# Reading the interface between a minibinder and a DUF569 protein

The target is a DUF569 domain-containing protein from rosids, possibly just one domain of it: MEFFNKAKAVRLRSHLGKYLLPDEDQETVRQSRNGSSQGARWKVEFVQGDNHLIRLKSIYNKYLTASGEPFLLGMTGNKVLQTIPLSRNDGFTEWEPINDRFRVKFRARNGQLLRANGGPPPWRNSVTHDIPHRTATQDWVLWGVDLIEILEPDLSNFSHDSERSQHSDKGSASLITHNFKHAFGREARFL

The starting binder is a helical miniprotein of 64 residues: SSDFLKGLSRSQQEEVLNVVLSVFDGKMTPSKAIKVLRKLLRDEGDDISDEAKRRIRQLIREFQ

The site consists mostly of target loops. One displays the hydrophobic side chains of Leu72, Leu73 and Met75. Another runs from Asn117 through glycines and prolines to Trp123, and a third carries His133 and the positively charged Arg134. Trp140 joins in from a helix. Throughout, residues numbered up to 64 are the binder's, and higher numbers are the target's.

All structures and effects described here are computed predictions, with no experimental test behind them. Each design adds mutations to the best binder so far, called the template, and is compared with it.

## The tryptophans and the hydrophobic loop

Q: Phe24, in the binder's first helix, rests against the target's Thr76, Arg115, Trp123, Arg134, Thr137 and Trp140. What does Phe24Gln do?

A: It is predicted to improve binding, and this design becomes the template. Gln24 still touches both tryptophans and adds a hydrogen bond to the backbone of Gly118. Its other contacts go, as do those of Asp25 with Ala136 and Glu62 with Pro122. This spot probably rewards an amide that can pair with the loop's backbone more than it rewards aromatic bulk.

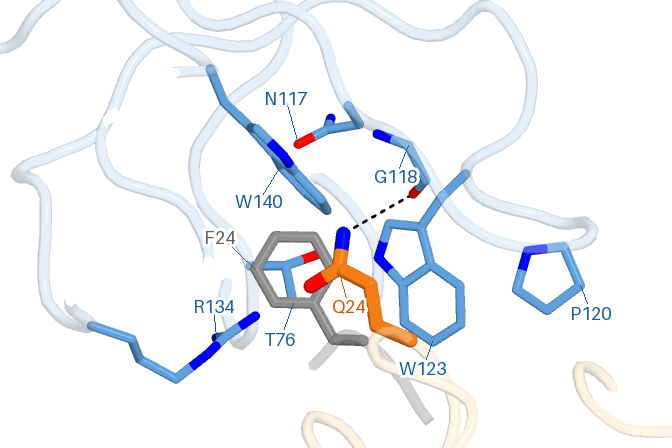
Phe24Gln, with the old side chain in gray, the new one in orange and target residues, including Gly118, Trp123 and Trp140, in blue. The close-ups each come from a single predicted structure, whose polar contacts are dashed; some don't hold up in repeat predictions, and the text doesn't count them.

Q: Phe4, in the binder's opening loop, touches Leu73 and Met75. In the third helix, Arg55 and Gln58 graze Leu73, while Leu59 sits against Leu72 and Met75. How does Phe4Leu + Arg55His + Gln58Met + Leu59Arg fare?

A: Computed binding goes down sharply, and the template stays. The binder cannot be placed reliably, so its contacts are unknown. A charged arginine facing hydrophobic side chains is a plausible cause, though no mutation is isolated.

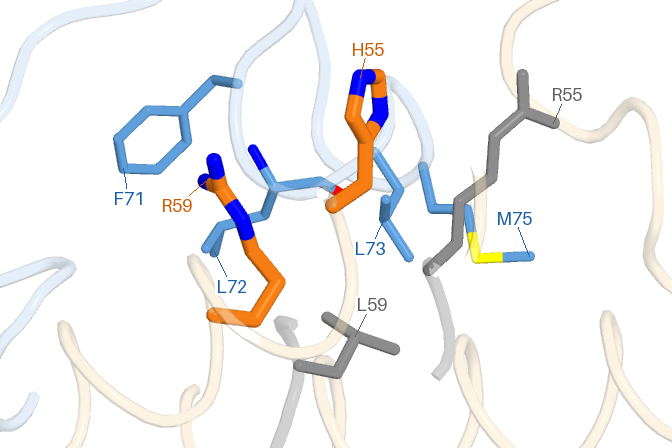
Leu59Arg and Arg55His beside target Phe71, Leu72, Leu73 and Met75.

## Around Arg134

Q: Leu21, in the first helix, lies against the target's Arg134. What happens with Leu21Asp?

A: The predicted effect is negative, so leucine stays. Asp21 keeps the contact and even forms a salt bridge with Arg134, while Gln58 settles against Leu73. The new charge pair may not repay the cost of stripping water from a carboxylate and losing leucine's nonpolar surface.

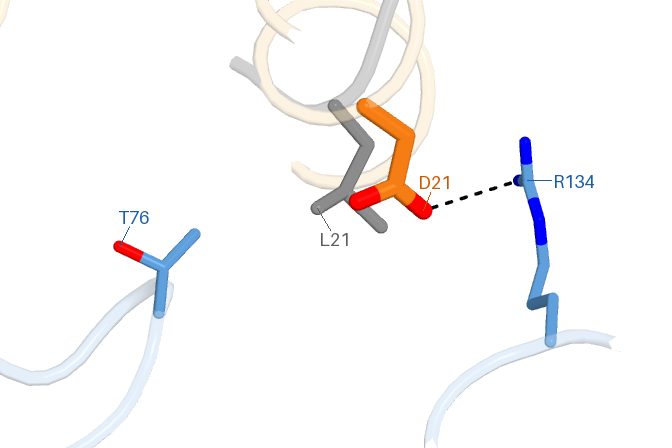
Leu21Asp with target Thr76 and Arg134.

Q: Neighboring Ser22 has no lasting target contact, and Glu62, in the third helix, touches Leu72. What about Ser22Asp + Glu62Ala?

A: Computed binding goes up, and both mutations are kept. Asp22 forms a salt bridge with Arg134, while Ala62 only skims Leu72, Pro121 and Pro122. Leu21 gains contact with His133 and a backbone hydrogen bond to Arg134, although the binder's positive Lys27 also ends up near that arginine. Adding an acid while keeping Leu21 may help, as may removing a charge beside Leu72.

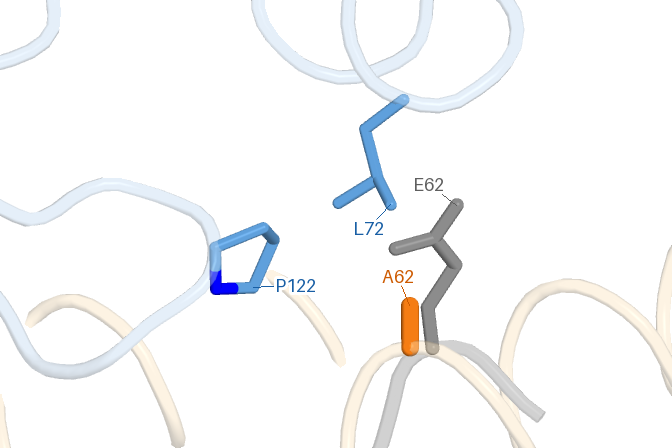
Glu62Ala with target Leu72 and Pro122.

## The binder's opening loop

Q: Phe4 now touches Met75, Arg55 leans on Leu73, and Phe63, late in the third helix, meets Pro122 and Trp123. What follows from Phe4Ala + Arg55Asn + Phe63Leu?

A: This design outperforms the template in silico and replaces it. Ala4 and Asn55 touch Leu73, Leu63 retains Trp123, and Ser2 gains a hydrogen bond to the backbone of Leu73. Smaller side chains may let the surfaces settle together more easily, but the credit belongs to the set.

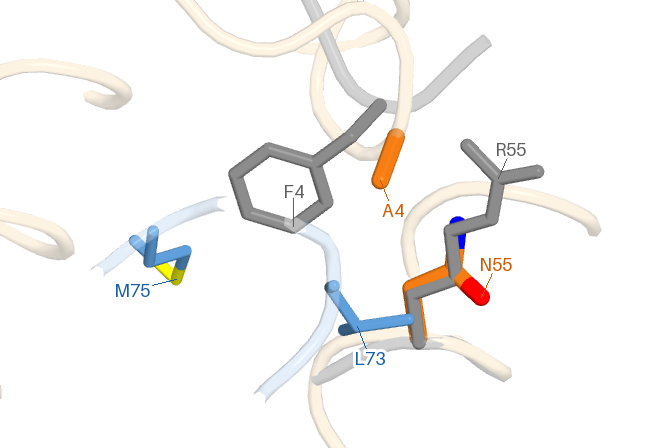
Phe4Ala and Arg55Asn near target Leu73 and Met75.

Q: Ser1, at the binder's tip, makes no persistent contact in this template. What is the effect of Ser1Val?

A: It is predicted to be neutral and is not kept. Valine finds no stable partner either, which likely explains the indifference.

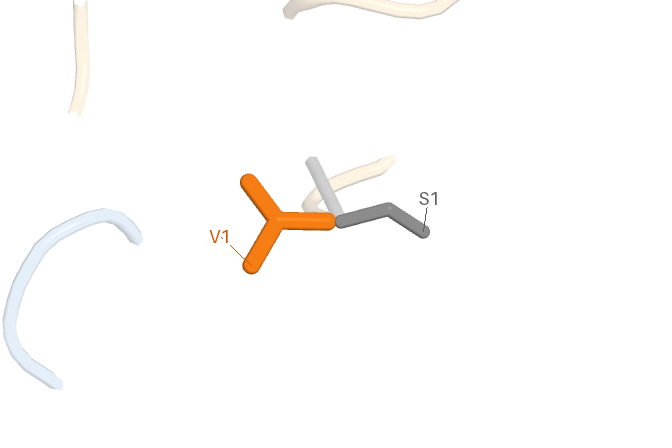
Ser1Val, with no target residue close enough to draw.

Q: Ser2 hydrogen-bonds to the backbone of Leu73, whereas Glu15, Lys35 and Ile56, one in each helix, have no regular target partner. How does Ser2Pro + Glu15Leu + Lys35Arg + Ile56Val do?

A: The combination is predicted to be beneficial and becomes the template. Pro2 trades the hydrogen bond for packing against Gly74 and Met75. Its rigid, nonpolar ring plausibly suits this loop. The other new residues stay off the interface, though they could contribute through the binder's own fold.

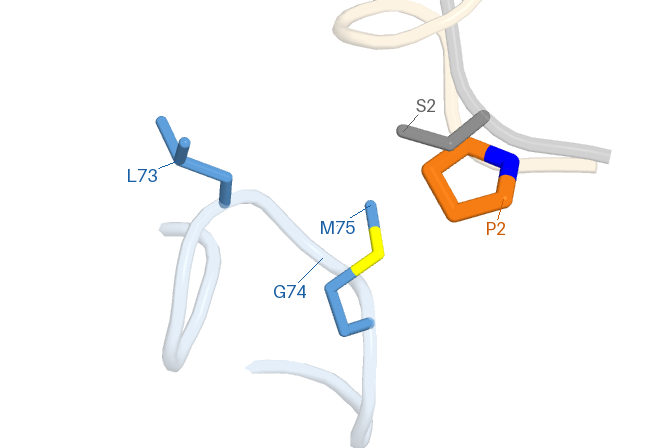
Ser2Pro beside target Leu73, Gly74 and Met75.

## The helices facing Leu72 and Arg134

Q: Leu21 nestles against His133 and Arg134, and Ala62 lightly brushes Leu72, Pro121 and Pro122. What does Leu21Gln + Ala62Tyr do?

A: It is predicted to impair binding severely and is dropped. Tyr62 reaches Leu72 and Leu73, but Gln21 loses His133 and the backbone hydrogen bond, keeping only its packing against Arg134. The Asp22 salt bridge and Asn55's contact with Leu73 also disappear. Disruption around Arg134 seems a likely cause, though the bulky tyrosine may share the blame.

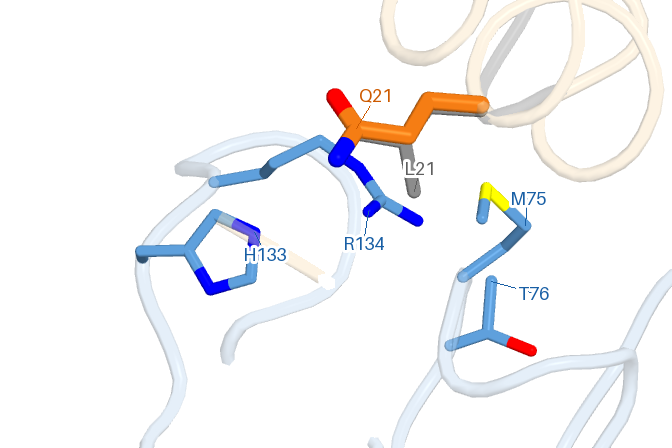
Leu21Gln with target Met75, Thr76, His133 and Arg134.

Q: Lys27, in a binder loop, sits near the similarly charged Arg134, while Ala62 hardly reaches the target. What comes of Lys27Glu + Ala62Met?

A: Computed binding is about the same, and the template stands. Glu27 finds no steady partner. Met62 contacts Leu72 and Leu73, but Asn55 and Leu59 both lose Leu73. Gains and losses may simply cancel.

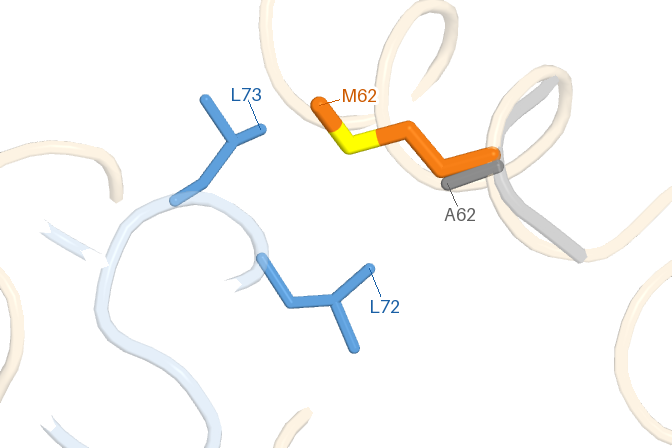
Ala62Met beside target Leu72 and Leu73.

Q: Val23, in the first helix, touches Trp123, and Leu59 spans Leu72, Leu73 and Met75. Lys27 and Ala62 sit as before. How does Val23Met + Lys27Ala + Leu59Phe + Ala62Val compare?

A: It underperforms in silico by a wide margin and is discarded. Met23 keeps Trp123, Ala27 has no partner, and Val62 only grazes Leu72. Phe59 retains just Met75, which Val16 now also touches, while Asn55 loses Leu73 and Leu63 loses Trp123. The larger side chains may be prying the third helix away, suggesting that shape matters as well as hydrophobicity.

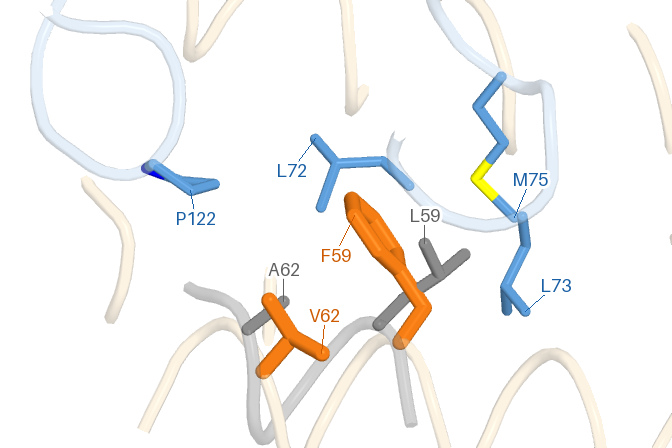
Leu59Phe and Ala62Val with target Leu72, Leu73, Met75 and Pro122.

## Between Met75 and the Asn117 loop

Q: Ala4 and Asn55 touch Leu73, and Leu5, in the opening loop, touches Met75. Gln24 lies against the tryptophans and by now hydrogen-bonds to both Asn117 and Gly118. What about Ala4Tyr + Leu5Val + Gln24Met + Asn55Val?

A: The set is predicted to be deleterious and is not adopted. Met24 contacts Thr76 and both tryptophans but makes neither hydrogen bond. Tyr4 takes over Gly74 and Met75 from Pro2, both new valines make only glancing contact, and Leu21 loses His133. Added packing by Asp25 and Pro30 apparently fails to cover these losses.

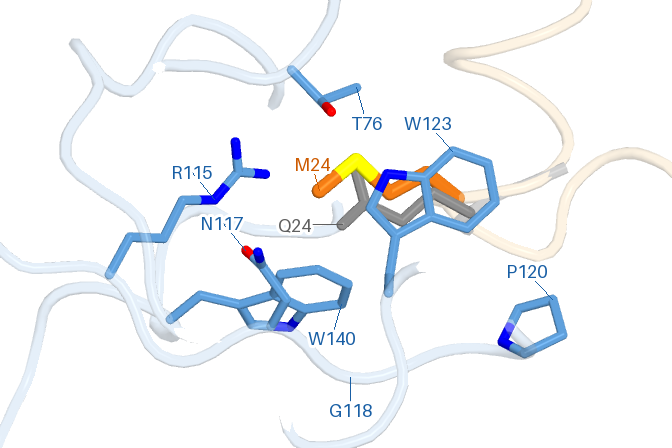
Gln24Met among target residues including Asn117, Gly118, Trp123 and Trp140.

Q: Asn18, in the first helix, brushes Arg134, and Gln58 rests on Leu73. Leu21 holds His133 and Arg134, and Gln24 bonds to the Asn117 loop. What does Asn18Thr + Leu21Tyr + Gln24Met + Gln58Phe bring?

A: Computed binding goes down, leaving the template unchanged. Thr18 loses touch with the target, and Phe58 stays on Leu73. Tyr21 contacts Met75, Thr76, His133 and Arg134, swapping the hydrogen bond to Arg134 for one to Met75's backbone. Met24 again lacks glutamine's hydrogen bonds, a loss that may outweigh the extra packing, although it is never tested alone.

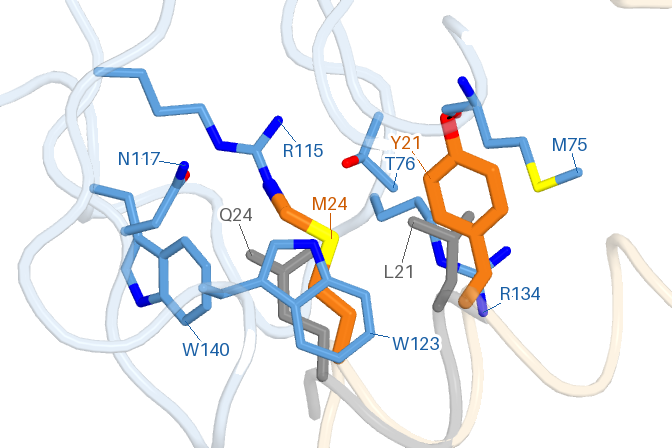
Gln24Met and Leu21Tyr with target residues including Met75, Asn117, Trp123 and Arg134.

## The binder's leucines

Q: Leu5 touches Met75, Leu21 touches His133 and Arg134, and Leu63 touches Trp123. What happens with Leu5Arg + Leu21Ala + Leu63Ala?

A: The predicted effect is strongly negative, and nothing is carried forward. No trustworthy bound arrangement emerges. Trimming two leucines while placing a charge beside Met75 probably weakens several parts of the interface at once.

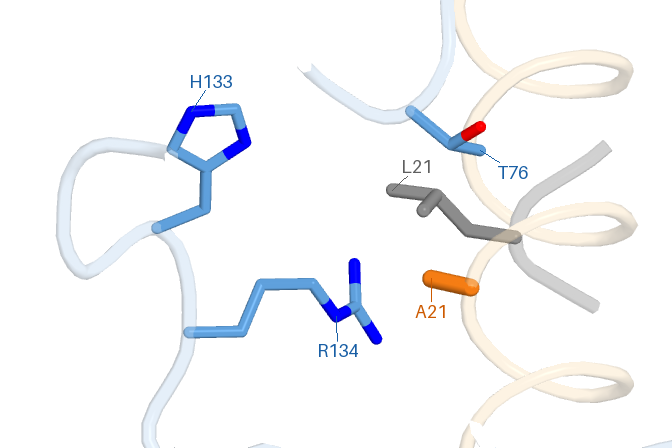
Leu21Ala with target Thr76, His133 and Arg134.

Q: Leu17 rests on Met75, one helical turn from Leu21 and its partners His133 and Arg134. How does Leu17Lys + Leu21Asn fare?

A: The pair is predicted to impair binding greatly and is rejected. Lys17 still reaches Met75, and Asn21 still touches Arg134, but the His133 contact, the backbone hydrogen bond and the Asp22 salt bridge are gone. Gln24 also exchanges its bond to Asn117 for one to Arg134. Polar side chains seem able to touch these partners without replacing leucine's hydrophobic fit.

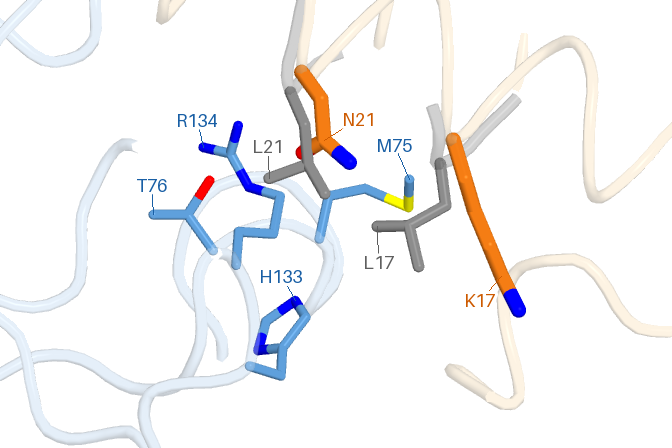
Leu21Asn and Leu17Lys near target Met75, Thr76, His133 and Arg134.

Q: Pro2 lies on Gly74 and Met75, and Leu59 meets Leu72, Leu73 and Met75. What is the effect of Pro2Gly + Leu59Arg?

A: Computed binding drops steeply, so the template is retained. The modelled complex is too uncertain to read contacts from. Both designs containing Arg59 end this way, which suggests that the hydrophobic loop tolerates a charge here poorly. Flexible Gly2 could add to the damage.

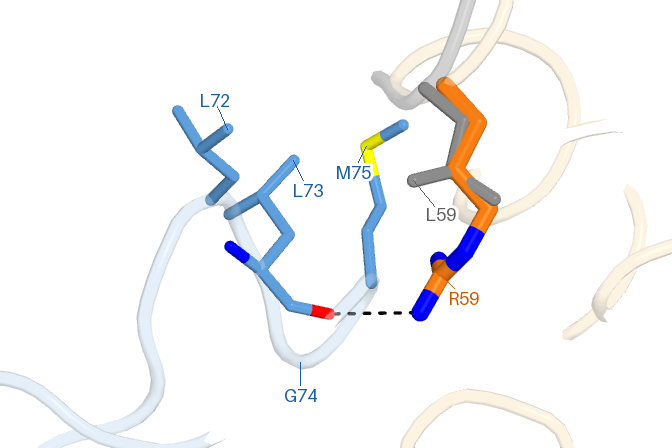
Leu59Arg beside target Leu72, Leu73, Gly74 and Met75.

## The whole interface

The best design is Ser2Pro + Phe4Ala + Glu15Leu + Ser22Asp + Phe24Gln + Lys35Arg + Arg55Asn + Ile56Val + Glu62Ala + Phe63Leu. It far outperforms the starting binder in silico, and its interface is modelled with confidence.

Its sequence is: SPDALKGLSRSQQELVLNVVLDVQDGKMTPSKAIRVLRKLLRDEGDDISDEAKRNVRQLIRALQ

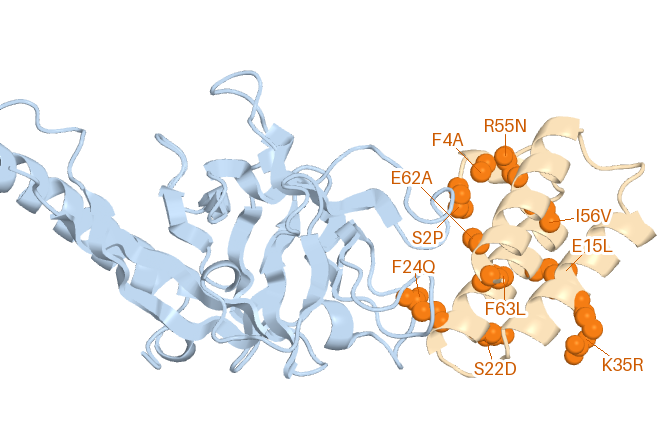
The final complex, with the target in pale blue, the binder in pale orange and side chains that differ from the start as orange spheres.

Against the target's Leu72 to Met75 loop, the predictions favor nonpolar side chains of modest size: the binder's Pro2, Ala4, Leu5, Leu17, Val20 and Leu59, edged by Asn55 and Gln58. Val20, Val23 and Leu63 give Trp123 similar company. At position 24 they favor glutamine, which touches the tryptophans while hydrogen-bonding to the Asn117 loop. Around Arg134 they favor leucine at 21, with the acids at 22 and 25.

The predictions argue against aspartate at 21 and phenylalanine at 24, each judged through a single mutation. Less certainly, because other mutations come along, they discourage other replacements of Leu21, methionine at 24, phenylalanine at 59, and positive charges at 5, 17 or 59, where the binder faces the target's Met75.